The target is a bacterial Activator of Hsp90 ATPase homologue 1/2-like C-terminal domain-containing protein.

Target sequence: MSSTSDDSFQSTEGVIRWKLHFSSSPEKVYSALSTDDGRRGYWAESADETNGKIHYVFLNDIEDTGEILERTPNKTFSVMYFGWKTTFNLSSDGNIGTDLEMVAEGIPDADKMEITAGWVSWLMAMKASVDFGVDLRNHDAKRSWFDGYADN

Starting minibinder: MSFVKQYMRSKIREIGGEDNPEVQQILQQIKAAKQEHKEALEALGGDPTEENEEEADEKQKRLNKLFKQLMKLLKALQ

Co-folded model of the target and the binder:
Amino acid sequence: MSSTSDDSFQSTEGVIRWKLHFSSSPEKVYSALSTDDGRRGYWAESADETNGKIHYVFLNDIEDTGEILERTPNKTFSVMYFGWKTTFNLSSDGNIGTDLEMVAEGIPDADKMEITAGWVSWLMAMKASVDFGVDLRNHDAKRSWFDGYADN
Amino acid sequence: MSFVKQYMRSKIREIGGEDNPEVQQILQQIKAAKQEHKEALEALGGDPTEENEEEADEKQKRLNKLFKQLMKLLKALQ
């Protein structure tokens, strides 16, 4: 049951859209998306690239692989993530920081509420990693995403 | 961050898995295993003994196995 109505921020069918501000430069934000070490700080237990594909390892030995669809240094990084085309667009905030826009497409309506909330959790973990060098995740197999923990 | 639960539900709907007995059997096993895991975690939180930790670990391993089996089945059915 989608909470999106005609006037909601998330009103586009099949799409989740978020914006996030970083105090860090576009180069630093882009590195957090585009490098193995950067992604390890927030995205998954590991998320290593080989031959244009990212291999994700999550808690409790669940794995998946997704294709990198676009990389325009410091501006655009796009991946196929769980079957959703997910695009990150970066722009200068007019000062030293960065505005990021995330657009995830192919989102099934029945799951949109939970996926939308999951992306907020993901984005906060990314901001903590990039701007503050902090890992917000609990890394505890007993407190995982399947048990409703937002911090894993 | 993992979206594995949402991905699995979406894939099950996509392939008509609600009418697939093998998918439904694994889902029932997952439901039972989740309840046992929840009970083990509650026991551990109330009394953090080695035995309760081992029980919680055992229930977690069972859940992991079932989710891996479901992922394998879903990929085979698509």
């Amino acid at each position: 049951m989608s909470s999106t109505s005609d006037d909601s921020f998330q009103s586009t069918e099949g799409v989740i859209r978020w914006k996030l501000h970083f105090s860090s430069s576009p180069e630093k934000v882009y590195s957090a998306l585009s490098t193995d070490d950067g992604r390890r700080g927030y995205w998954a237990e590991s998320a290593d690239e080989t031959n244009g594909k990212i291999h994700y390892v999550f808690l409790n030995d669940i794995e998946d692989t997704g294709e990198i669809l676009e990389r325009t240094p410091n501006k655009t990084f796009s991946v196929m993530y769980f079957g959703w085309k997910t695009t990150f667009n970066l722009s200068s905030d007019g000062n030293i920081g960065t505005d990021l826009e995330m657009v995830a497409e192919g989102i099934p309506d029945a799951d949109k509420m939970e996926i939308t909330a999951g992306w907020v959790s993901w984005l906060m973990a990314m901001k903590a990693s990039v701007d503050f060098g902090v890992d917000l995740r609990n890394h505890d197999a007993k407190r995982s995403w399947f048990d409703g923990y937002a911090d894993n | 961050m993992s979206f594995v639960k949402q991905y699995m539900r979406s894939k099950i709907r996509e392939i008509g898995g609600e009418d697939n007995p093998e998918v439904q059997q694994i889902l029932q096993q997952i439901k039972a295993a989740k309840q046992e895991h929840k009970e083990a975690l509650e026991a551990l939180g109330g009394d953090p003994t080695e035995e309760n930790e081992e029980e919680a670990d055992e229930k977690q391993k069972r859940l992991n196995k079932l989710f891996k089996q479901l992922m394998k089945l879903l990929k085979a059915l698509q």

Every structure here is computed, and each effect on binding is a prediction from how the modelled interface was rated, not a measurement.

## Design 1: position 7

The binder swap Y7W is expected to help, and it becomes the running best. Both rings rest against target F82 from the binder's first helix, but the larger indole may cover that aromatic surface better. Binder S2 also gains a backbone hydrogen bond to target N152.

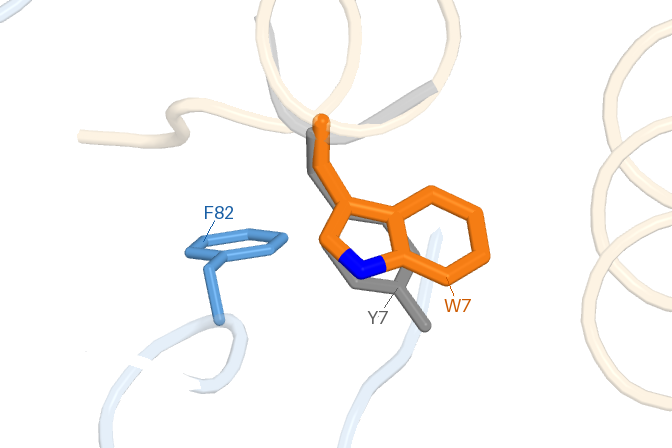
Y7W beside target F82, with the old side chain gray, the new one orange and target residues blue. Throughout, dashed lines are the polar contacts of just the one model drawn; the text counts only contacts that most of the models share.

## Design 2: positions 2, 3, 6 and 75

S2A/F3L/Q6L/K75F underperforms badly in silico and yields no reliable binding pose. It shrinks binder F3, which sat among target Y81, F82, W84, I115, G118 and W119. It also removes the side chains that bonded to target E114 and D64, so blame cannot be assigned to one swap.

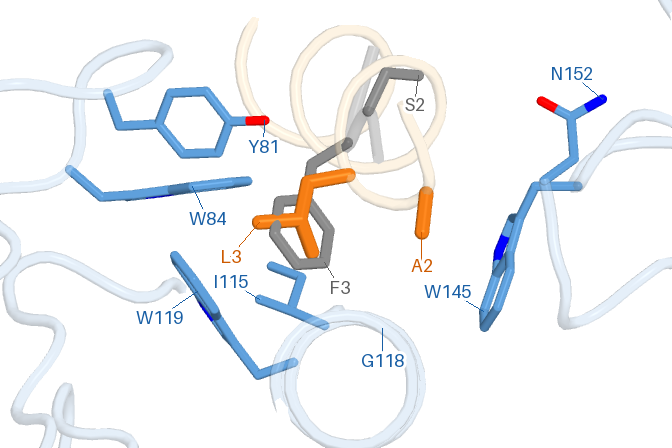
F3L and S2A with target Y81, W84, I115, G118, W119, W145 and N152.

## Design 3: position 3

F3V is expected to hurt severely. Valine still touches target Y81 and W84 but no longer reaches F82, I115, G118 or W119. This largely aromatic pocket appears to need more than a small hydrophobic side chain to fill it.

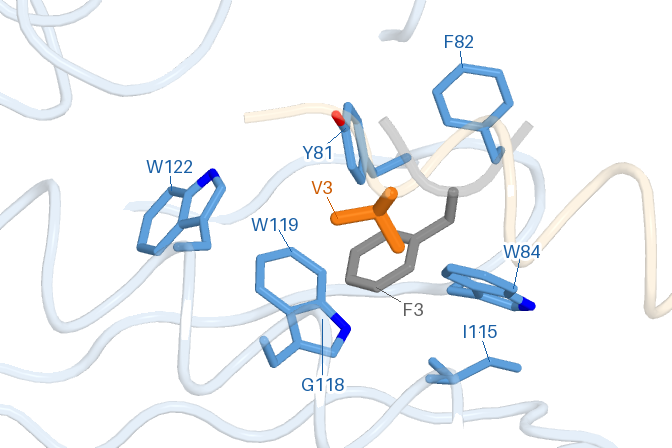
F3V among target Y81, F82, W84, I115, G118, W119 and W122.

## Design 4: position 8

M8F makes no appreciable predicted difference and is not kept. The ring reaches target W145, where methionine had no stable contact. Losses elsewhere, including the salt bridge from binder R9 to target D111, may offset that gain.

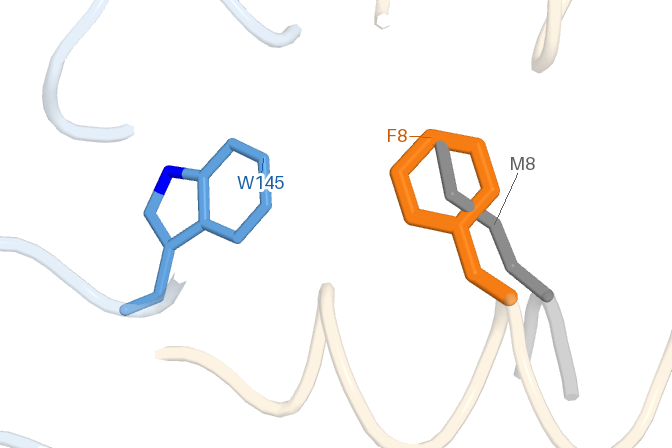
M8F next to target W145.

## Design 5: position 13

R13W underperforms the running best in silico. Arginine formed a salt bridge from the first helix to target D111, while tryptophan finds no lasting partner. This acidic loop residue seems better served by charge than by bulk.

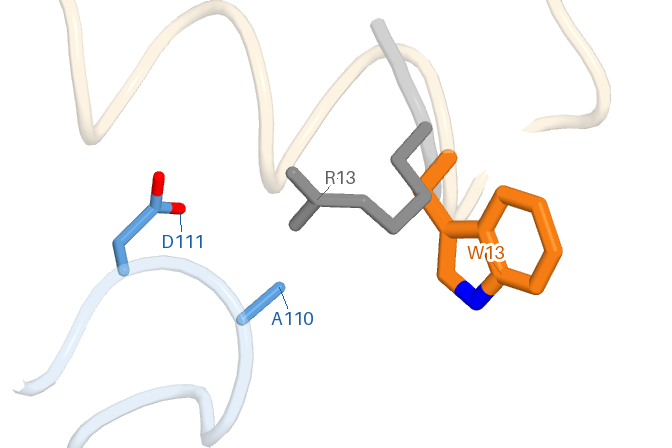
R13W near target A110 and D111.

## Design 6: positions 3, 34, 64 and 67

F3R/K34D/N64Y/F67Q is expected to hurt greatly, and the binder cannot be placed with confidence. Putting a charge into the hydrophobic pocket around binder F3 is a likely cause. The other swaps, however, alter residues that lay against target N60, W145 and F146.

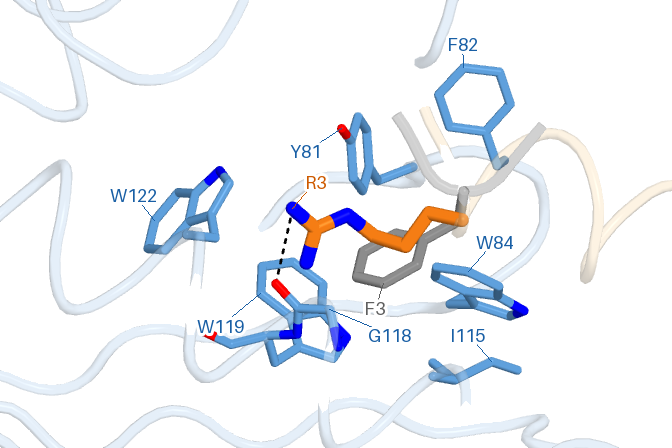
F3R with target Y81, F82, W84, I115, G118, W119 and W122.

## Design 7: positions 1, 9, 64 and 71

M1F/R9K/N64D/M71K falls far behind in silico, leaving the pose uncertain. Binder M1 was tucked against target S121 and W122, R9 paired with D111 and E114, N64 touched N60, and M71 met I62. Crowding at the terminus or new charges on the third helix could be responsible.

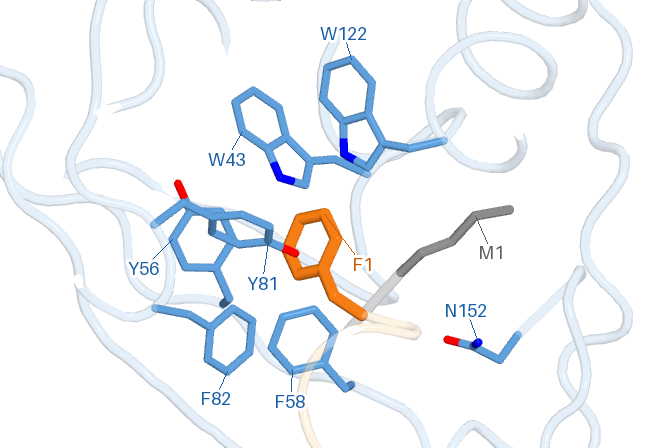
M1F overlaid on the earlier pose, with target W43, Y56, F58, Y81, F82, W122 and N152.

## Design 8: position 75

K75E is expected to hurt. Lysine on the binder's third helix made a salt bridge with target D64, and glutamate holds no contact. Either the lost pairing or repulsion between the acids could explain the result.

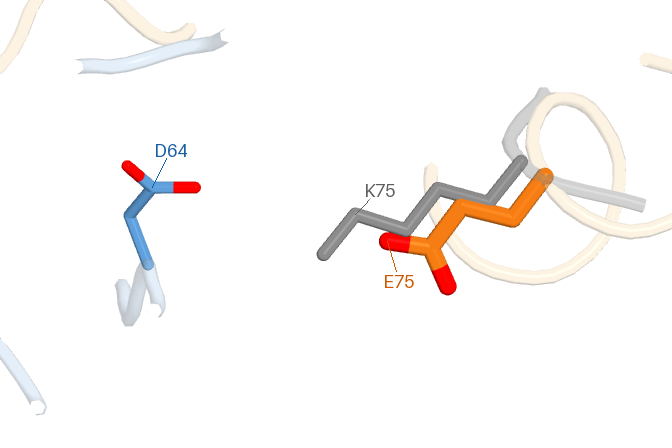
K75E near target D64.

## Design 9: position 75 again

K75A also underperforms in silico. Alanine gives up the bridge to target D64 without adding a negative charge, which suggests that the lysine's pairing is valuable in itself.

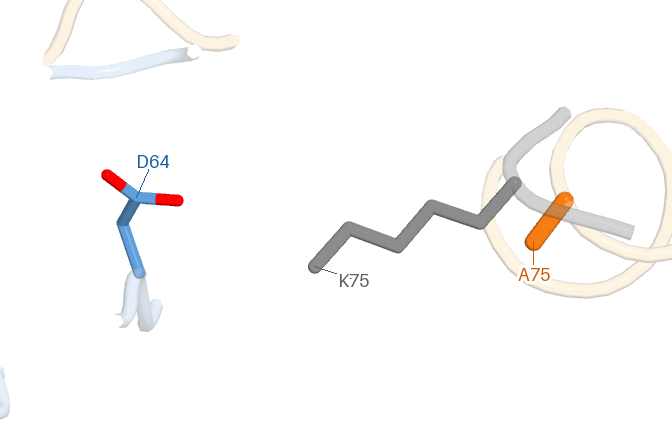
K75A near target D64.

## Design 10: position 6

The swap Q6R is expected to hurt substantially. Like glutamine, arginine touches target I115 and hydrogen-bonds to E114, now through that residue's backbone, but it forms no salt bridge. Binder R9 loses its pairing with target D111, so the long side chain may disturb its neighbours, though the contacts hardly account for so large a drop.

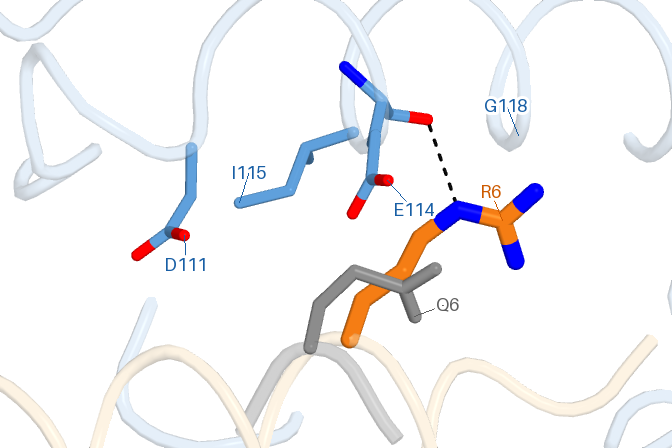
Q6R with target D111, E114, I115 and G118.

## Design 11: positions 4, 5, 11 and 62

V4I/K5L/K11R/R62E performs on a par with the running best in silico and is set aside. Binder I4 adds target F58 to its hydrophobic partners, while L5 lies against W145 and F146 but loses lysine's hydrogen bond to the F146 backbone. Binder positions 11 and 62 have no persistent target contact before or after.

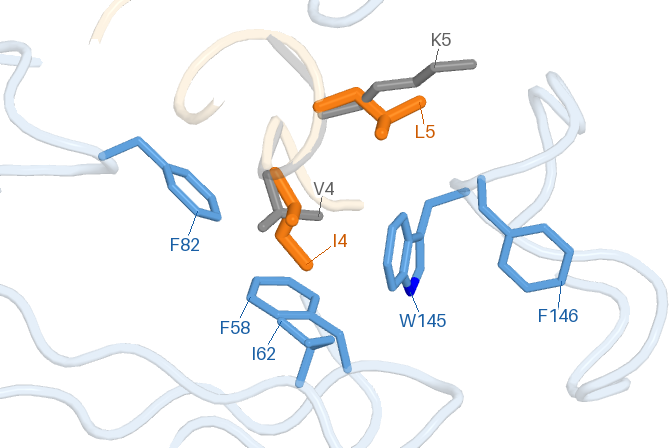
V4I and K5L with target F58, I62, F82, W145 and F146.

## Design 12: positions 1, 2, 6 and 8

M1G/S2N/Q6V/M8F outperforms the Y7W design in silico and takes over as the running best. Glycine surrenders methionine's packing and its hydrogen bonds to target W43 and Y81, while binder N2 hydrogen-bonds to target N152. Binder V6 fits against target D111, E114 and I115, F8 lies on I62 and W145, and S10 gains a hydrogen bond to D111.

A smaller terminus and a compact residue 6 may let the first helix seat better. M8F was neutral alone, so the gain presumably involves the other swaps or the combination.

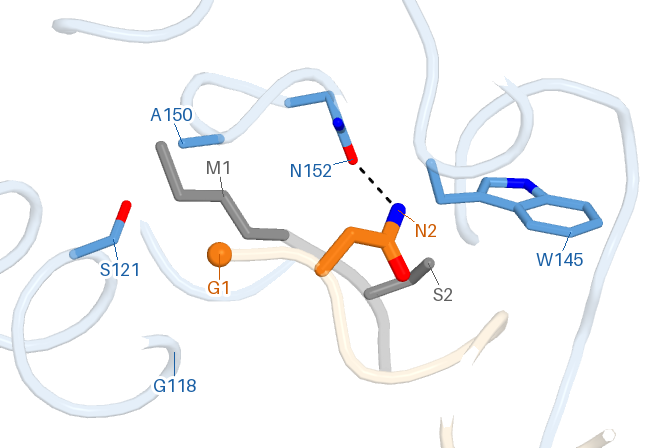
M1G and S2N, with the old binder overlaid on the new pose, near target G118, S121, W145, A150 and N152.

## Design 13: positions 6, 42, 46 and 71

V6M/E42D/G46A/M71L is expected to hurt heavily. Binder M6 keeps target E114 and I115 but loses D111, as does S10. Binder L71 only grazes target E63, where methionine lay along I62 and D64. Positions 42 and 46 have no regular target partner, making 6 and 71 the likelier causes.

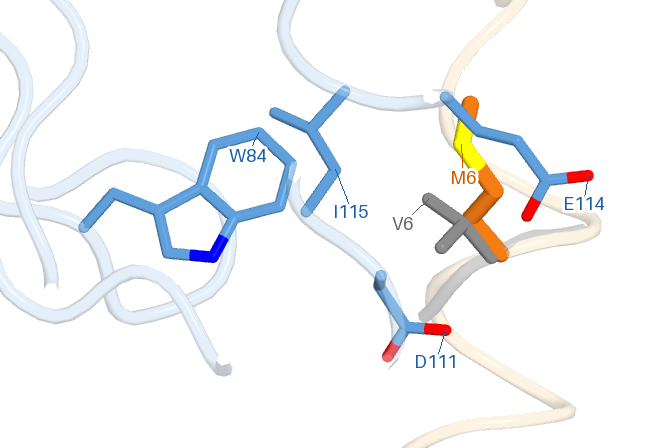
V6M with target W84, D111, E114 and I115.

## Design 14: positions 6, 8, 10 and 67

V6L/F8L/S10P/F67L underperforms by a wide margin in silico, and no dependable pose emerges. Binder F8 and F67, which both lay against target W145, lose their rings. Proline removes the hydroxyl of S10, a partner of target D111, and may also distort the first helix.

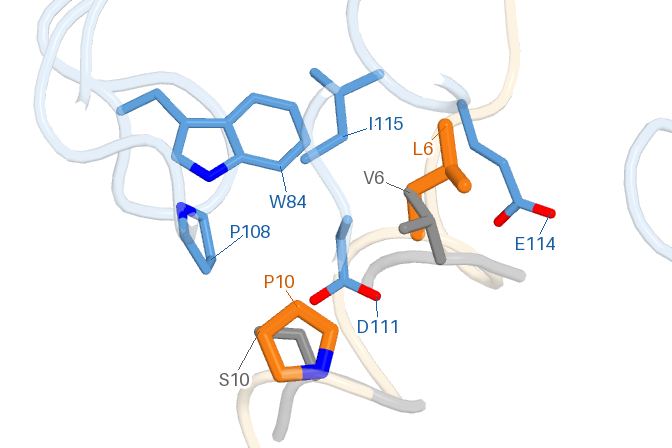
V6L and S10P with target W84, P108, D111, E114 and I115.

## Design 15: position 67

F67Y is expected to hurt. The ring keeps target F146 but trades W145 for I62, and binder K34 loses touch with F146. The added hydroxyl may fit poorly on this hydrophobic patch and shift the ring.

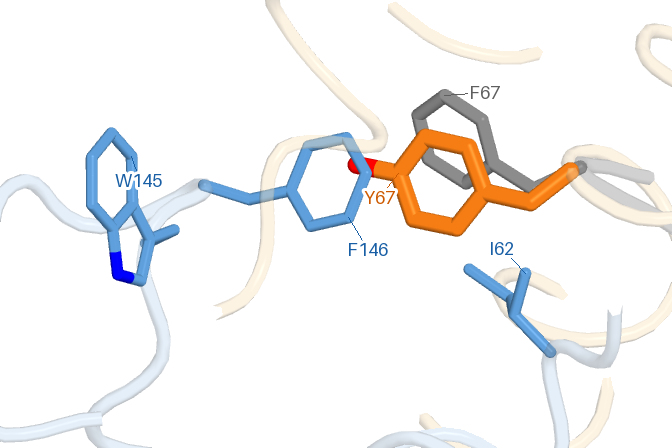
F67Y with target I62, W145 and F146.

## Design 16: positions 11, 64, 68 and 71

In silico, K11L/N64D/K68R/M71L underperforms sharply. Binder D64 gains a hydrogen bond to target N60 and R68 a salt bridge to D61, while L11 finds no partner. But L71 only brushes target I62 and E63, and binder F8 and L63 lose W145 and F146 respectively. The new polar bonds apparently cannot make up for poorer packing.

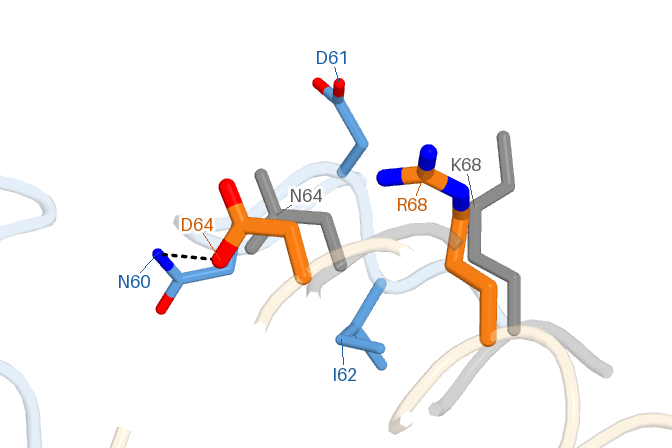
K68R and N64D with target N60, D61 and I62.

## Design 17: positions 2, 9, 71 and 75

N2H/R9I/M71A/K75R is expected to hurt a great deal, with no trustworthy placement of the binder. Isoleucine cannot replace R9's salt bridges to target D111 and E114, and alanine lacks M71's reach to I62. The partners of target N152 and D64 change too, so the cause stays unresolved.

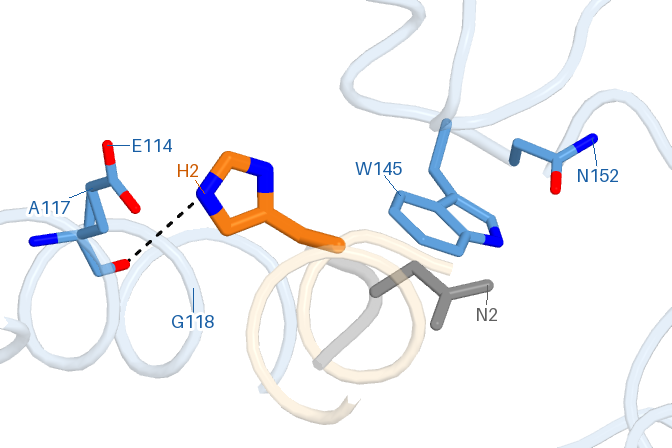
N2H with target E114, A117, G118, W145 and N152.

## Design 18: position 41

L41M leaves predicted binding essentially unchanged and is not carried forward. Both side chains touch target K142 from the binder's second helix, suggesting that either suits this spot.

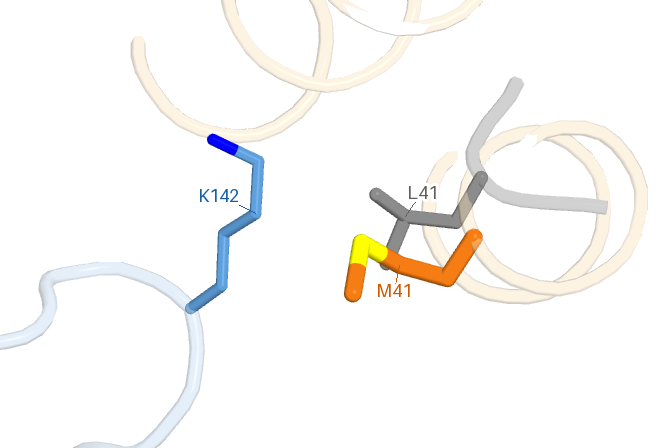
L41M beside target K142.

## What the target wants

The best overall is design 12, M1G/S2N/Q6V/Y7W/M8F relative to the start. It far outperforms the starting binder in silico, and its interface is modelled with confidence.

Final sequence: GNFVKVWFRSKIREIGGEDNPEVQQILQQIKAAKQEHKEALEALGGDPTEENEEEADEKQKRLNKLFKQLMKLLKALQ

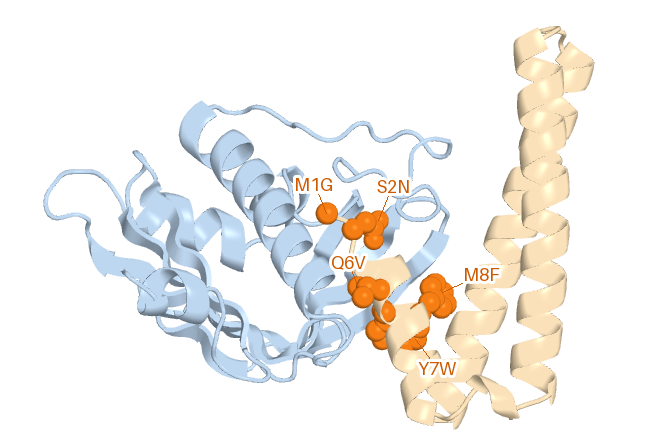
The final complex, with the target pale blue, the binder pale orange and side chains that differ from the start as orange spheres.

The predictions favor an aromatic core: binder F3 filling the pocket of target Y81, F82, W84, I115, G118 and W119, W7 on target F82, and F67 on W145 and F146. Binder V4, F8 and M71 extend the hydrophobic surface across target I62.

Around this core, they favor basic side chains facing the target's acids: binder R13 for D111, K75 for D64 and, on less direct evidence, R9 for D111 and E114. Binder N2 and S10 supply hydrogen bonds to target N152 and D111. The preference for G1, N2, V6 and F8 is established only as a set.

Single swaps argue against a small residue at binder position 3, arginine at 6, tyrosine at 67, and losing the positive charge at 13 or 75. Leucine or methionine at 6, proline at 10 and any replacement of M71 also look risky, though they appear only in combinations. Extra contacts alone do not ensure better predicted binding.